# Reshaping a minibinder against a barstar-like protein

The surface we are covering has a strand at its centre, with a tryptophan to lean on, greasy side chains close by and acidic residues to either side. It belongs to a barstar (barnase inhibitor) domain-containing protein from a Bryobacterales bacterium.

Here is the target, possibly one domain of that protein: MSLSPEQILSRLDDPGTPVVWLDPSLPQELWDELPALAAQLGYHVIDLGRSGPIFDLSSLLQAFGRLLRSSPFFDHSLPSLRDCLLAAEPDTPRGLLILFPEPDPLRQSDEAAFEEFIEVLETVDEIRRREGRPGLKAIVRD

And here is our starting binder, 79 residues long: SREEEAEEFIRRLAEVYGPRAARHIVRRGVLHVKSEEEFEILKEALEELIRSGDFSELEAVLIARGLERLIRKVRGYIV

A model of the two together, with the target as the first chain:
């Protein structure tokens, strides 16, 4: 039975699974279909694959600085990223979806920073949902 | 040490789940235990996963031992 991009995105409907992890052995075309399908389903997509190389905490935060155009208060730190993601009000009904297609350079160079970033995403989703707002989801190809 | 035990579990689980999924499950579990007691419970759950090949058996051990909070840290890997 072959896996579809619709099935991948449907896994995000489970509040217990705010981050979905895709094995890199899965076909590249499944990944390539996610941004457009997610946007069609009502997510505001933040695609880290389009932001330049991410290999440490600084480059991760710079990527978000480029992608969070409407946040003049972002000071390029994880606490500031958390605050910006908590404050975000996208027009889209399903909230935010972060796509992280190549986490390996960051994870290998600074596993602690990578895990802290994931914890920020999970925390933001939980807080937004507790407030009755659309959450924050992520798909990470790791 | 925990690191040595974790690497051994990764090797064993990789025969059932493949190397990246095994590393994901074990590393995320180890990073989120808060005590030696929780680490022992995680090892029990990993043993059941390796024996059965069934993720629901890992979940069952964690639930039974009061560590259901770890389930969300190790779940969600699609291979």
């Amino acid at each position: 039975m072959s896996l579809s991009p619709e099935q991948i995105l449907s896994r995000l409907d489970d509040p217990g699974t705010p981050v979905v992890w895709l094995d890199p052995s899965l076909p590249q075309e499944l990944w390539d279909e996610l941004p457009a399908l997610a946007a069609q389903l009502g997510y505001h997509v933040i695609d880290l694959g389009r932001s330049g190389p991410i290999f440490d905490l600084s480059s991760l935060l710079q990527a978000f600085g480029r992608l969070l155009r409407s946040s003049p208060f972002f000071d390029h730190s994880l606490p500031s990223l958390r605050d910006c993601l908590l404050a975000a009000e996208p027009d889209t009904p399903r909230g935010l979806l972060i796509l992280f297609p190549e986490p390996d350079p960051l994870r290998q160079s600074d596993e602690a920073a990578f895990e802290e970033f994931i914890e920020v995403l999970e925390t933001v989703d939980e807080i937004r949902r507790r407030e009755g707002r659309p959450g924050l989801k992520a798909i990470v190809r790791d | 040490s925990r690191e040595e035990e974790a690497e051994e579990f990764i090797r064993r689980l990789a025969e059932v789940y493949g190397p990246r999924a095994a590393r994901h499950i074990v590393r995320r579990g180890v990073l989120h235990v808060k005590s030696e007691e929780e680490f022992e419970i995680l090892k029990e759950a990993l043993e059941e996963l390796i024996r059965s090949g069934d993720f629901s058996e890992l979940e069952a051990v964690l639930i039974a031992r009061g560590l259901e909070r770890l389930i969300r840290k190790v779940r969600g890997y699609i291979v």

The binder's tail hydrogen-bonds, backbone to backbone, with the target's Trp21 and Asp23. Its second and fifth helices present basic side chains to the target's Glu111, Glu115, Glu119 and Glu122.

Nothing here is measured: the structures are predictions, and every effect on binding is judged from how a model rates the interface. A script picks the swaps, always in the binder, and we compare each mutant with the parent sequence, meaning the best design so far.

## Arginine 27 to lysine, arginine 28 to leucine

Computed binding drops sharply with these second-helix swaps. In the parent, Arg27 pairs with the target's Glu111, while Arg28 lies against Trp21 and pairs with Glu115 and Glu122. Lysine shortens one reach and leucine removes the other charge, probably a poor trade beside so much acid. The model cannot place the mutant reliably.

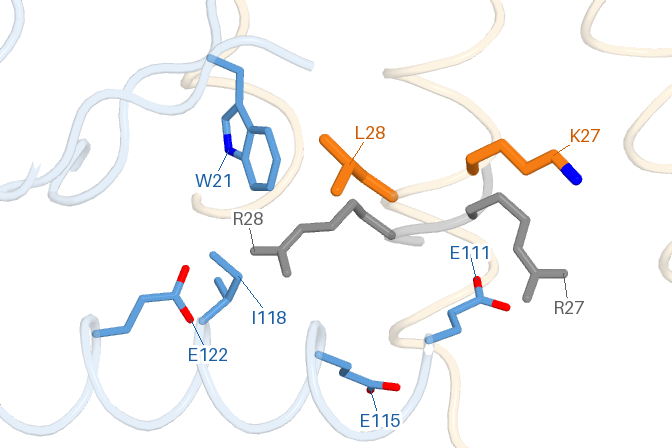
Arginine 27 to lysine and arginine 28 to leucine near target Trp21, Glu111, Glu115 and Glu122, with old side chains gray, new ones orange and target residues blue. Each close-up shows one of several predicted models, with close polar atoms joined by dashes; the text follows the consensus of the predictions, so the two can differ.

## Alanine 21 to serine, lysine 73 to arginine

Down goes computed binding, a long way. Ala21, on the second helix, only grazes the target's Asp23; Lys73, on the fifth, forms salt bridges with Glu119 and Glu122. Both swaps look mild, and arginine keeps the charge, but we get no dependable complex to explain the loss.

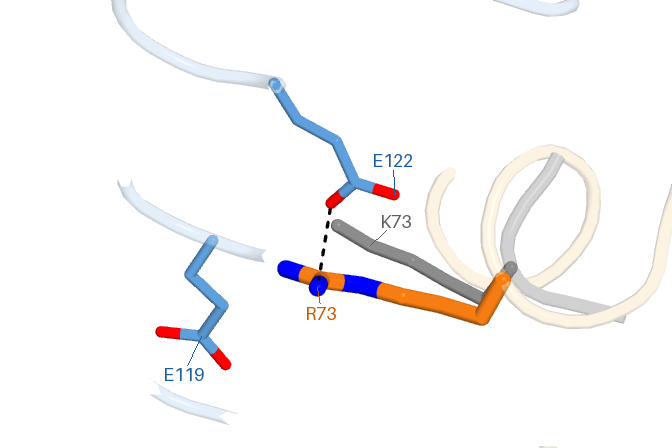
Lysine 73 to arginine, with target Glu119 and Glu122.

## Leucine 31 to isoleucine, tyrosine 77 to histidine

This mutant's computed binding falls steeply. Leu31, on the second helix, rests on the target's Glu115. Tyr77, in the tail, lies against Trp21, Asp23 and Asp142, hydrogen-bonding to the Asp23 side chain and Asp142 backbone. Histidine's shorter ring may not span that site, though the mutant's placement is uncertain and either swap could matter.

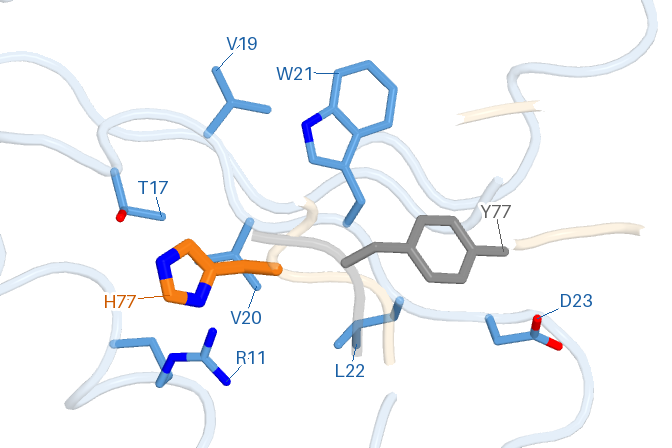
Tyrosine 77 to histidine, laid onto the earlier design's pose, near target Trp21 and Asp23.

## Arginine 75 to lysine, valine 79 to alanine

With these tail swaps, computed binding goes up. Lys75 keeps the salt bridge to the target's Asp14 but gives up arginine's contact with Gly16. Val79 sat against Asp23, whereas alanine just brushes Asp23 and Leu26. The binder's Tyr77 also loses its hydrogen bond to the target's Asp142.

Perhaps smaller side chains let the tail settle more easily, but the contacts don't explain the gain. This mutant becomes the parent sequence.

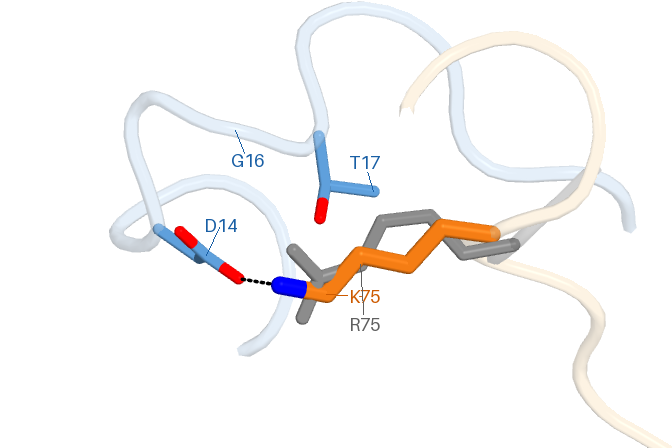
Arginine 75 to lysine, with target Asp14, Gly16 and Thr17.

## Arginine 20 to leucine, tyrosine 77 to asparagine

We see a large fall in computed binding. In our new parent, Arg20 on the second helix touches the target's Pro24 and pairs with Asp23, which also accepts Tyr77's hydrogen bond. Leucine has no charge, and asparagine has no ring to lay against Trp21. Those losses may be why no convincing complex emerges.

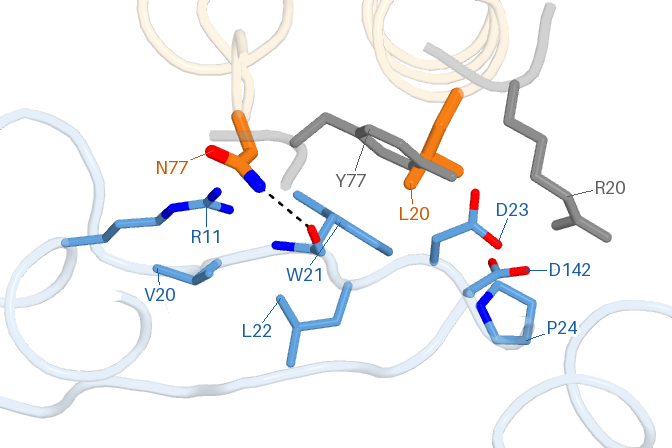
Arginine 20 to leucine and tyrosine 77 to asparagine, near target Trp21, Asp23 and Pro24.

## Lysine 75 to glutamine, tyrosine 77 to isoleucine

Computed binding ends up far below the parent's, with the binder's position unresolved. Glutamine cannot reproduce Lys75's salt bridge to the target's Asp14. Isoleucine is greasy, but offers neither a flat face for Trp21 nor a hydroxyl for Asp23. The tail plausibly needs that polar chemistry as well as bulk.

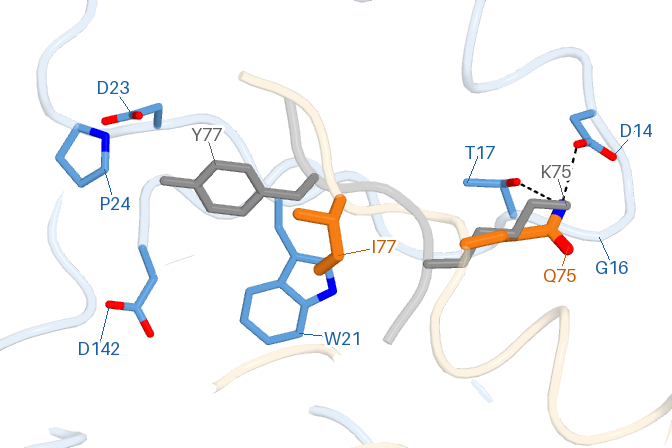
Lysine 75 to glutamine and tyrosine 77 to isoleucine, near target Asp14, Trp21 and Asp23.

## Lysine 75 to arginine, glycine 76 to tryptophan

Together these send computed binding sharply down. Arginine at 75 has paired with the target's Asp14 before, so suspicion falls on Gly76, whose backbone hydrogen-bonds to that of Trp21. Glycine allows close approach and unusual backbone angles, which a bulky ring could prevent. We have no trustworthy pose to check this.

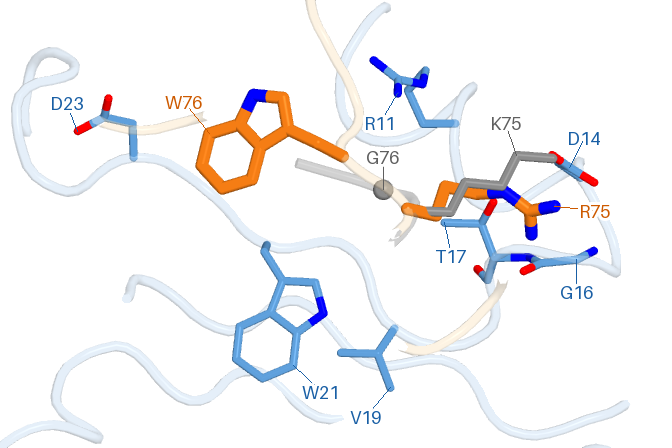
Lysine 75 to arginine and glycine 76 to tryptophan, laid onto the earlier design's pose, near target Asp14 and Trp21.

## Phenylalanine 9 to leucine, tyrosine 17 to lysine

Here computed binding rises. Both positions lie on the first helix, and neither keeps in contact with the target, before or after. Replacing these rings might adjust the binder's own packing, or the added charge might suit an acidic target, but the contacts leave the cause open. We carry both swaps forward in a new parent sequence.

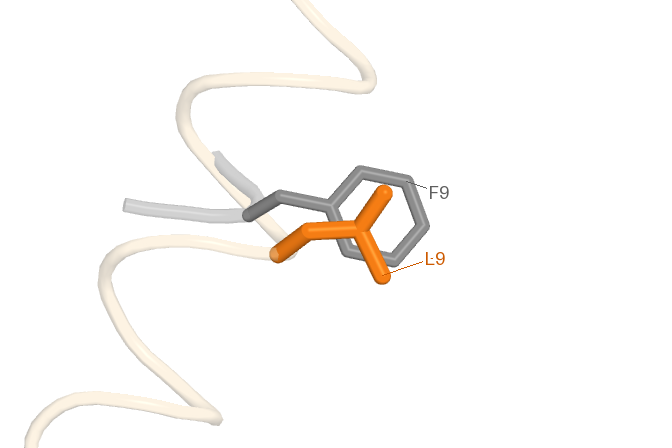
Phenylalanine 9 to leucine, with no target residue close enough to draw.

## Glutamate 15 to arginine, serine 35 to arginine

Computed binding goes down heavily. Neither position, one on the first helix and one in a loop, holds a steady target contact in either design, yet the interface shifts. The binder's Arg72 leaves the target's Glu119 and Glu122 for Pro18 and Asp125. The binder's His32 loses its hydrogen bond to Glu115, while its Arg28 picks up Glu122. Extra positive charge alone is apparently no recipe for this surface.

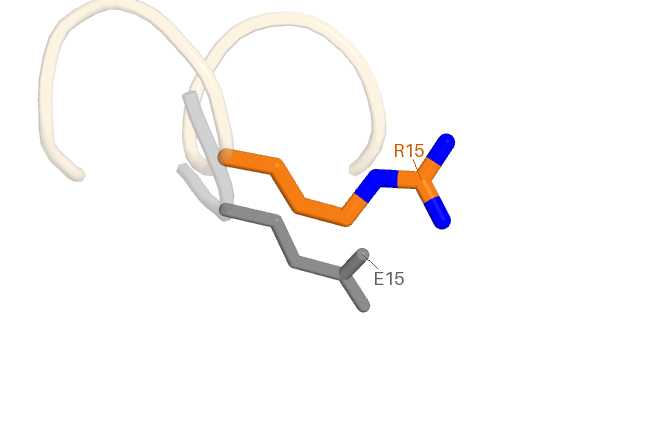
Glutamate 15 to arginine, with no target residue near enough to show.

## Arginine 72 to phenylalanine, glycine 76 to tryptophan

The result is a steep decline in computed binding. Arg72, on the fifth helix, normally forms salt bridges with the target's Glu119, Glu122 and Glu126, which phenylalanine cannot do. Tryptophan may again crowd the backbone pairing with Trp21. The model finds no secure arrangement, and we cannot divide the blame.

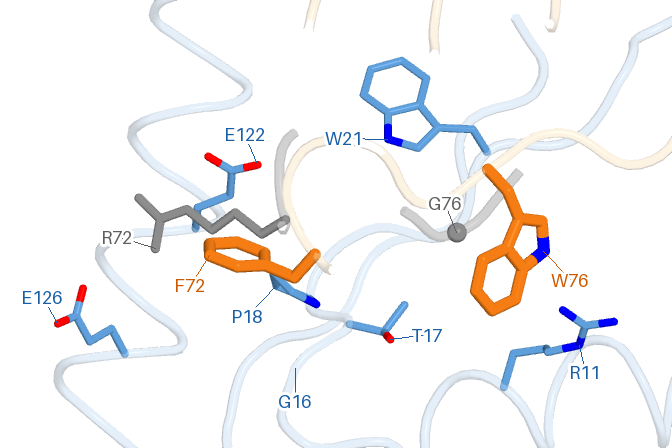
Arginine 72 to phenylalanine and glycine 76 to tryptophan, near target Trp21, Glu122 and Glu126.

## Arginine 28 to lysine, leucine 31 to histidine

This pair takes computed binding far down, although most contacts survive. Lys28 still leans on the target's Trp21 and pairs with Glu115. His31 touches Glu115 but loses leucine's contact with Glu111. Elsewhere, the binder's Arg20 and Tyr77 regain contacts with the target's Pro24 and Asp142. Arginine's flat tip and leucine's shape may simply fit better, though these contacts hardly account for so large a drop.

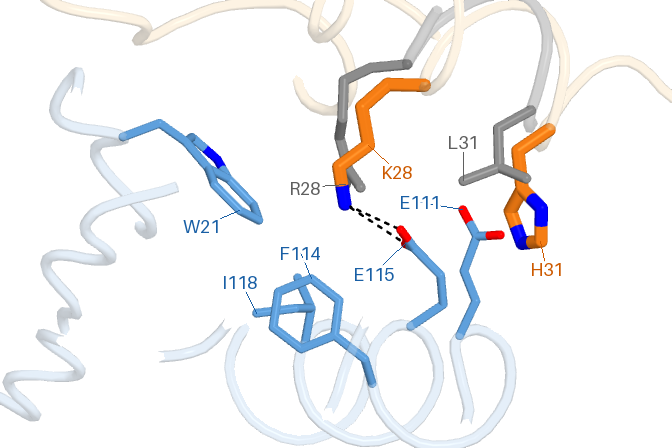
Arginine 28 to lysine and leucine 31 to histidine, with target Trp21, Glu111 and Glu115.

## Histidine 24 to phenylalanine, tyrosine 77 to arginine

Computed binding plunges. In the parent, His24 on the second helix and Tyr77 in the tail both rest against the target's Trp21. Phenylalanine keeps a ring but sheds histidine's polarity; arginine could pair with Asp23 but lacks tyrosine's rigid shape. The fit around Trp21 may be exacting, though the mutant's pose is too doubtful to tell.

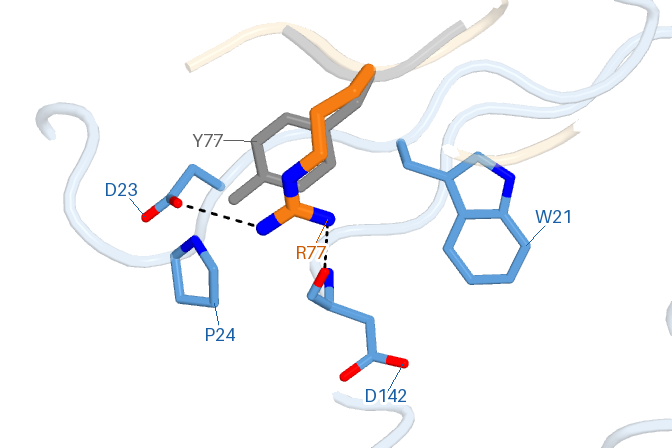
Tyrosine 77 to arginine, near target Trp21 and Asp23.

## Arginine 72 to tyrosine, isoleucine 78 to leucine

A large drop in computed binding follows. Leu78, in the tail, preserves isoleucine's contacts with the target's Leu3, Ile8, Arg11, Val20 and Leu22, along with its backbone bonds to Trp21 and Asp23. Tyr72, however, rests on Gly16, and the salt bridges to Glu119, Glu122 and Glu126 are gone.

The binder's Arg20 and His32 also lose their bonds to the target's Asp23 and Glu115, and Arg20 nears the like-charged Arg107. Position 72 is the likelier cause, but leucine is never tested alone.

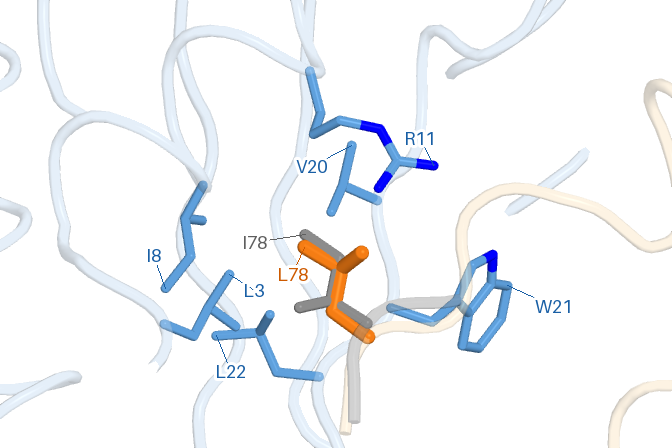
Isoleucine 78 to leucine, among target Leu3, Ile8, Arg11, Val20 and Leu22.

## Arginine 20 to glutamate, arginine 72 to alanine

Computed binding goes down, clearly though less drastically. Glu20 puts a negative charge beside the target's Asp23, where arginine made a salt bridge. Ala72 only skims Gly16, Pro18 and Glu122, leaving that acidic patch without its arginine. Both changes probably worsen the charge match.

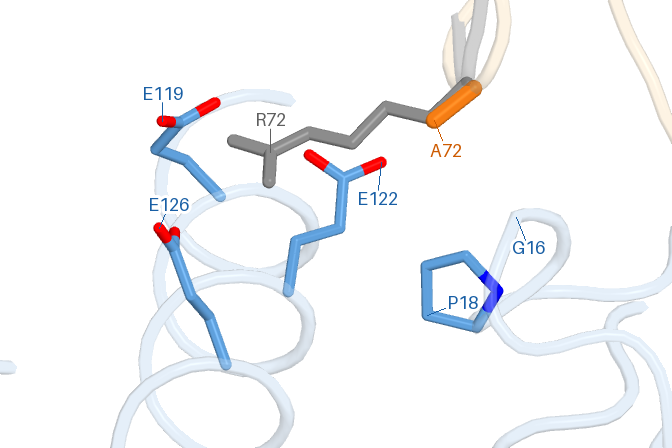
Arginine 72 to alanine, near target Glu119, Glu122 and Glu126.

## Arginine 20 to serine, lysine 75 to arginine

Computed binding holds about level. Ser20 replaces the salt bridge to the target's Asp23 with a hydrogen bond. Arg75 keeps lysine's contacts with Asp14 and Thr17, and now touches Gly16 and hydrogen-bonds to its backbone. Both positions seem to have some latitude, unless a gain is masking a loss. The parent sequence stays.

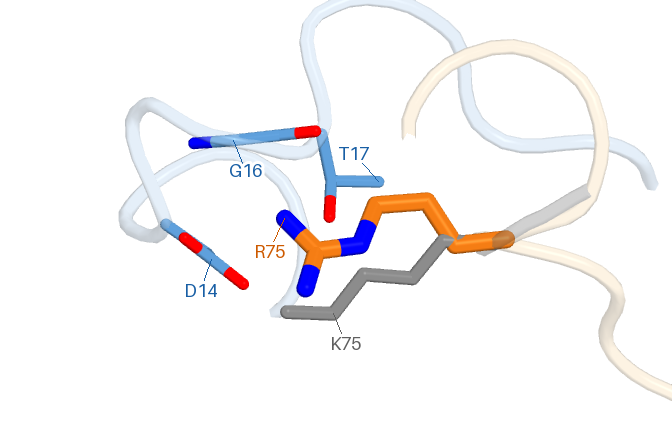
Lysine 75 to arginine, beside target Asp14, Gly16 and Thr17.

## Arginine 28 to lysine, glycine 76 to aspartate

For this mutant, computed binding is much lower, and no reliable pose appears. Lysine retains the charge that Arg28 offers the target's Glu115, but not its flat shape beside Trp21. Aspartate adds bulk and negative charge where Gly76 meets the target's strand. Either could disturb the fit.

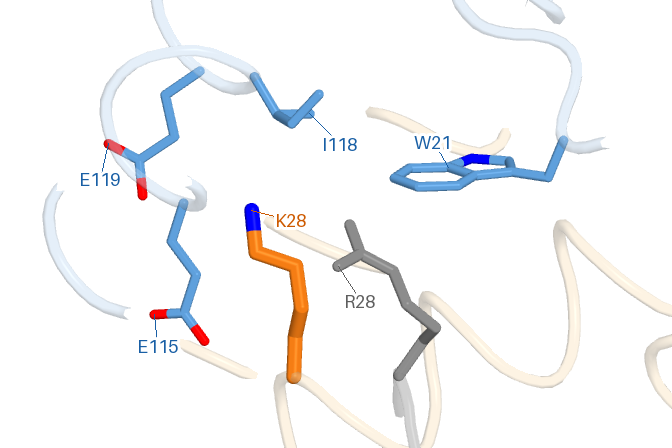
Arginine 28 to lysine, with target Trp21, Glu115, Ile118 and Glu119.

## What this target wants

The best design carries phenylalanine 9 to leucine, tyrosine 17 to lysine, arginine 75 to lysine and valine 79 to alanine. Its computed binding is far above the starting design's, and the model is confident of its interface.

Here is its sequence: SREEEAEELIRRLAEVKGPRAARHIVRRGVLHVKSEEEFEILKEALEELIRSGDFSELEAVLIARGLERLIRKVKGYIA

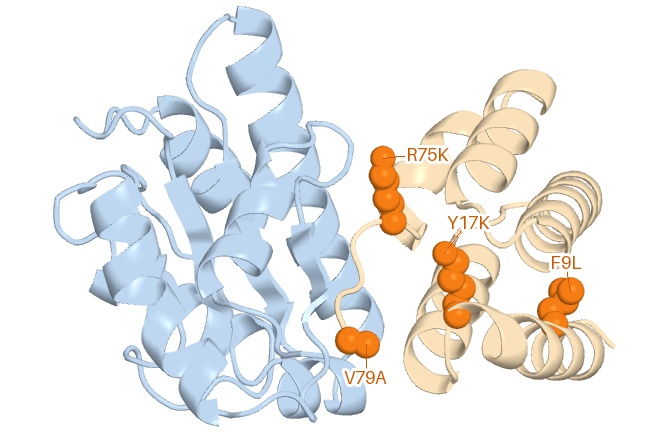
The whole final complex, with the target pale blue, the binder pale orange and side chains that differ from the start as orange spheres.

The predictions favor a tail that pairs with the target's strand: glycine at 76 for close approach, tyrosine at 77 against Trp21 and Asp23, and a branched hydrophobic residue at 78, here isoleucine, among Leu3, Ile8, Val20 and Leu22. Lysine or arginine at 75 meets Asp14.

On the helices, they favor well-placed positive charge: the binder's Arg72 and Lys73 facing the target's Glu119 and Glu122, and its Arg28 between Trp21 and Glu115. The binder's His24 rests on that tryptophan, while Leu31 and His32 attend to the target's Glu115. Position 20 seems suited to a side chain that can bond with Asp23, whether arginine or serine.

They argue against replacing the binder's Gly76 or Tyr77, removing the charge at 72, putting an acid beside the target's Asp23, or adding arginines indiscriminately. Every swap here comes with a partner, so hold each single-position lesson as an inference.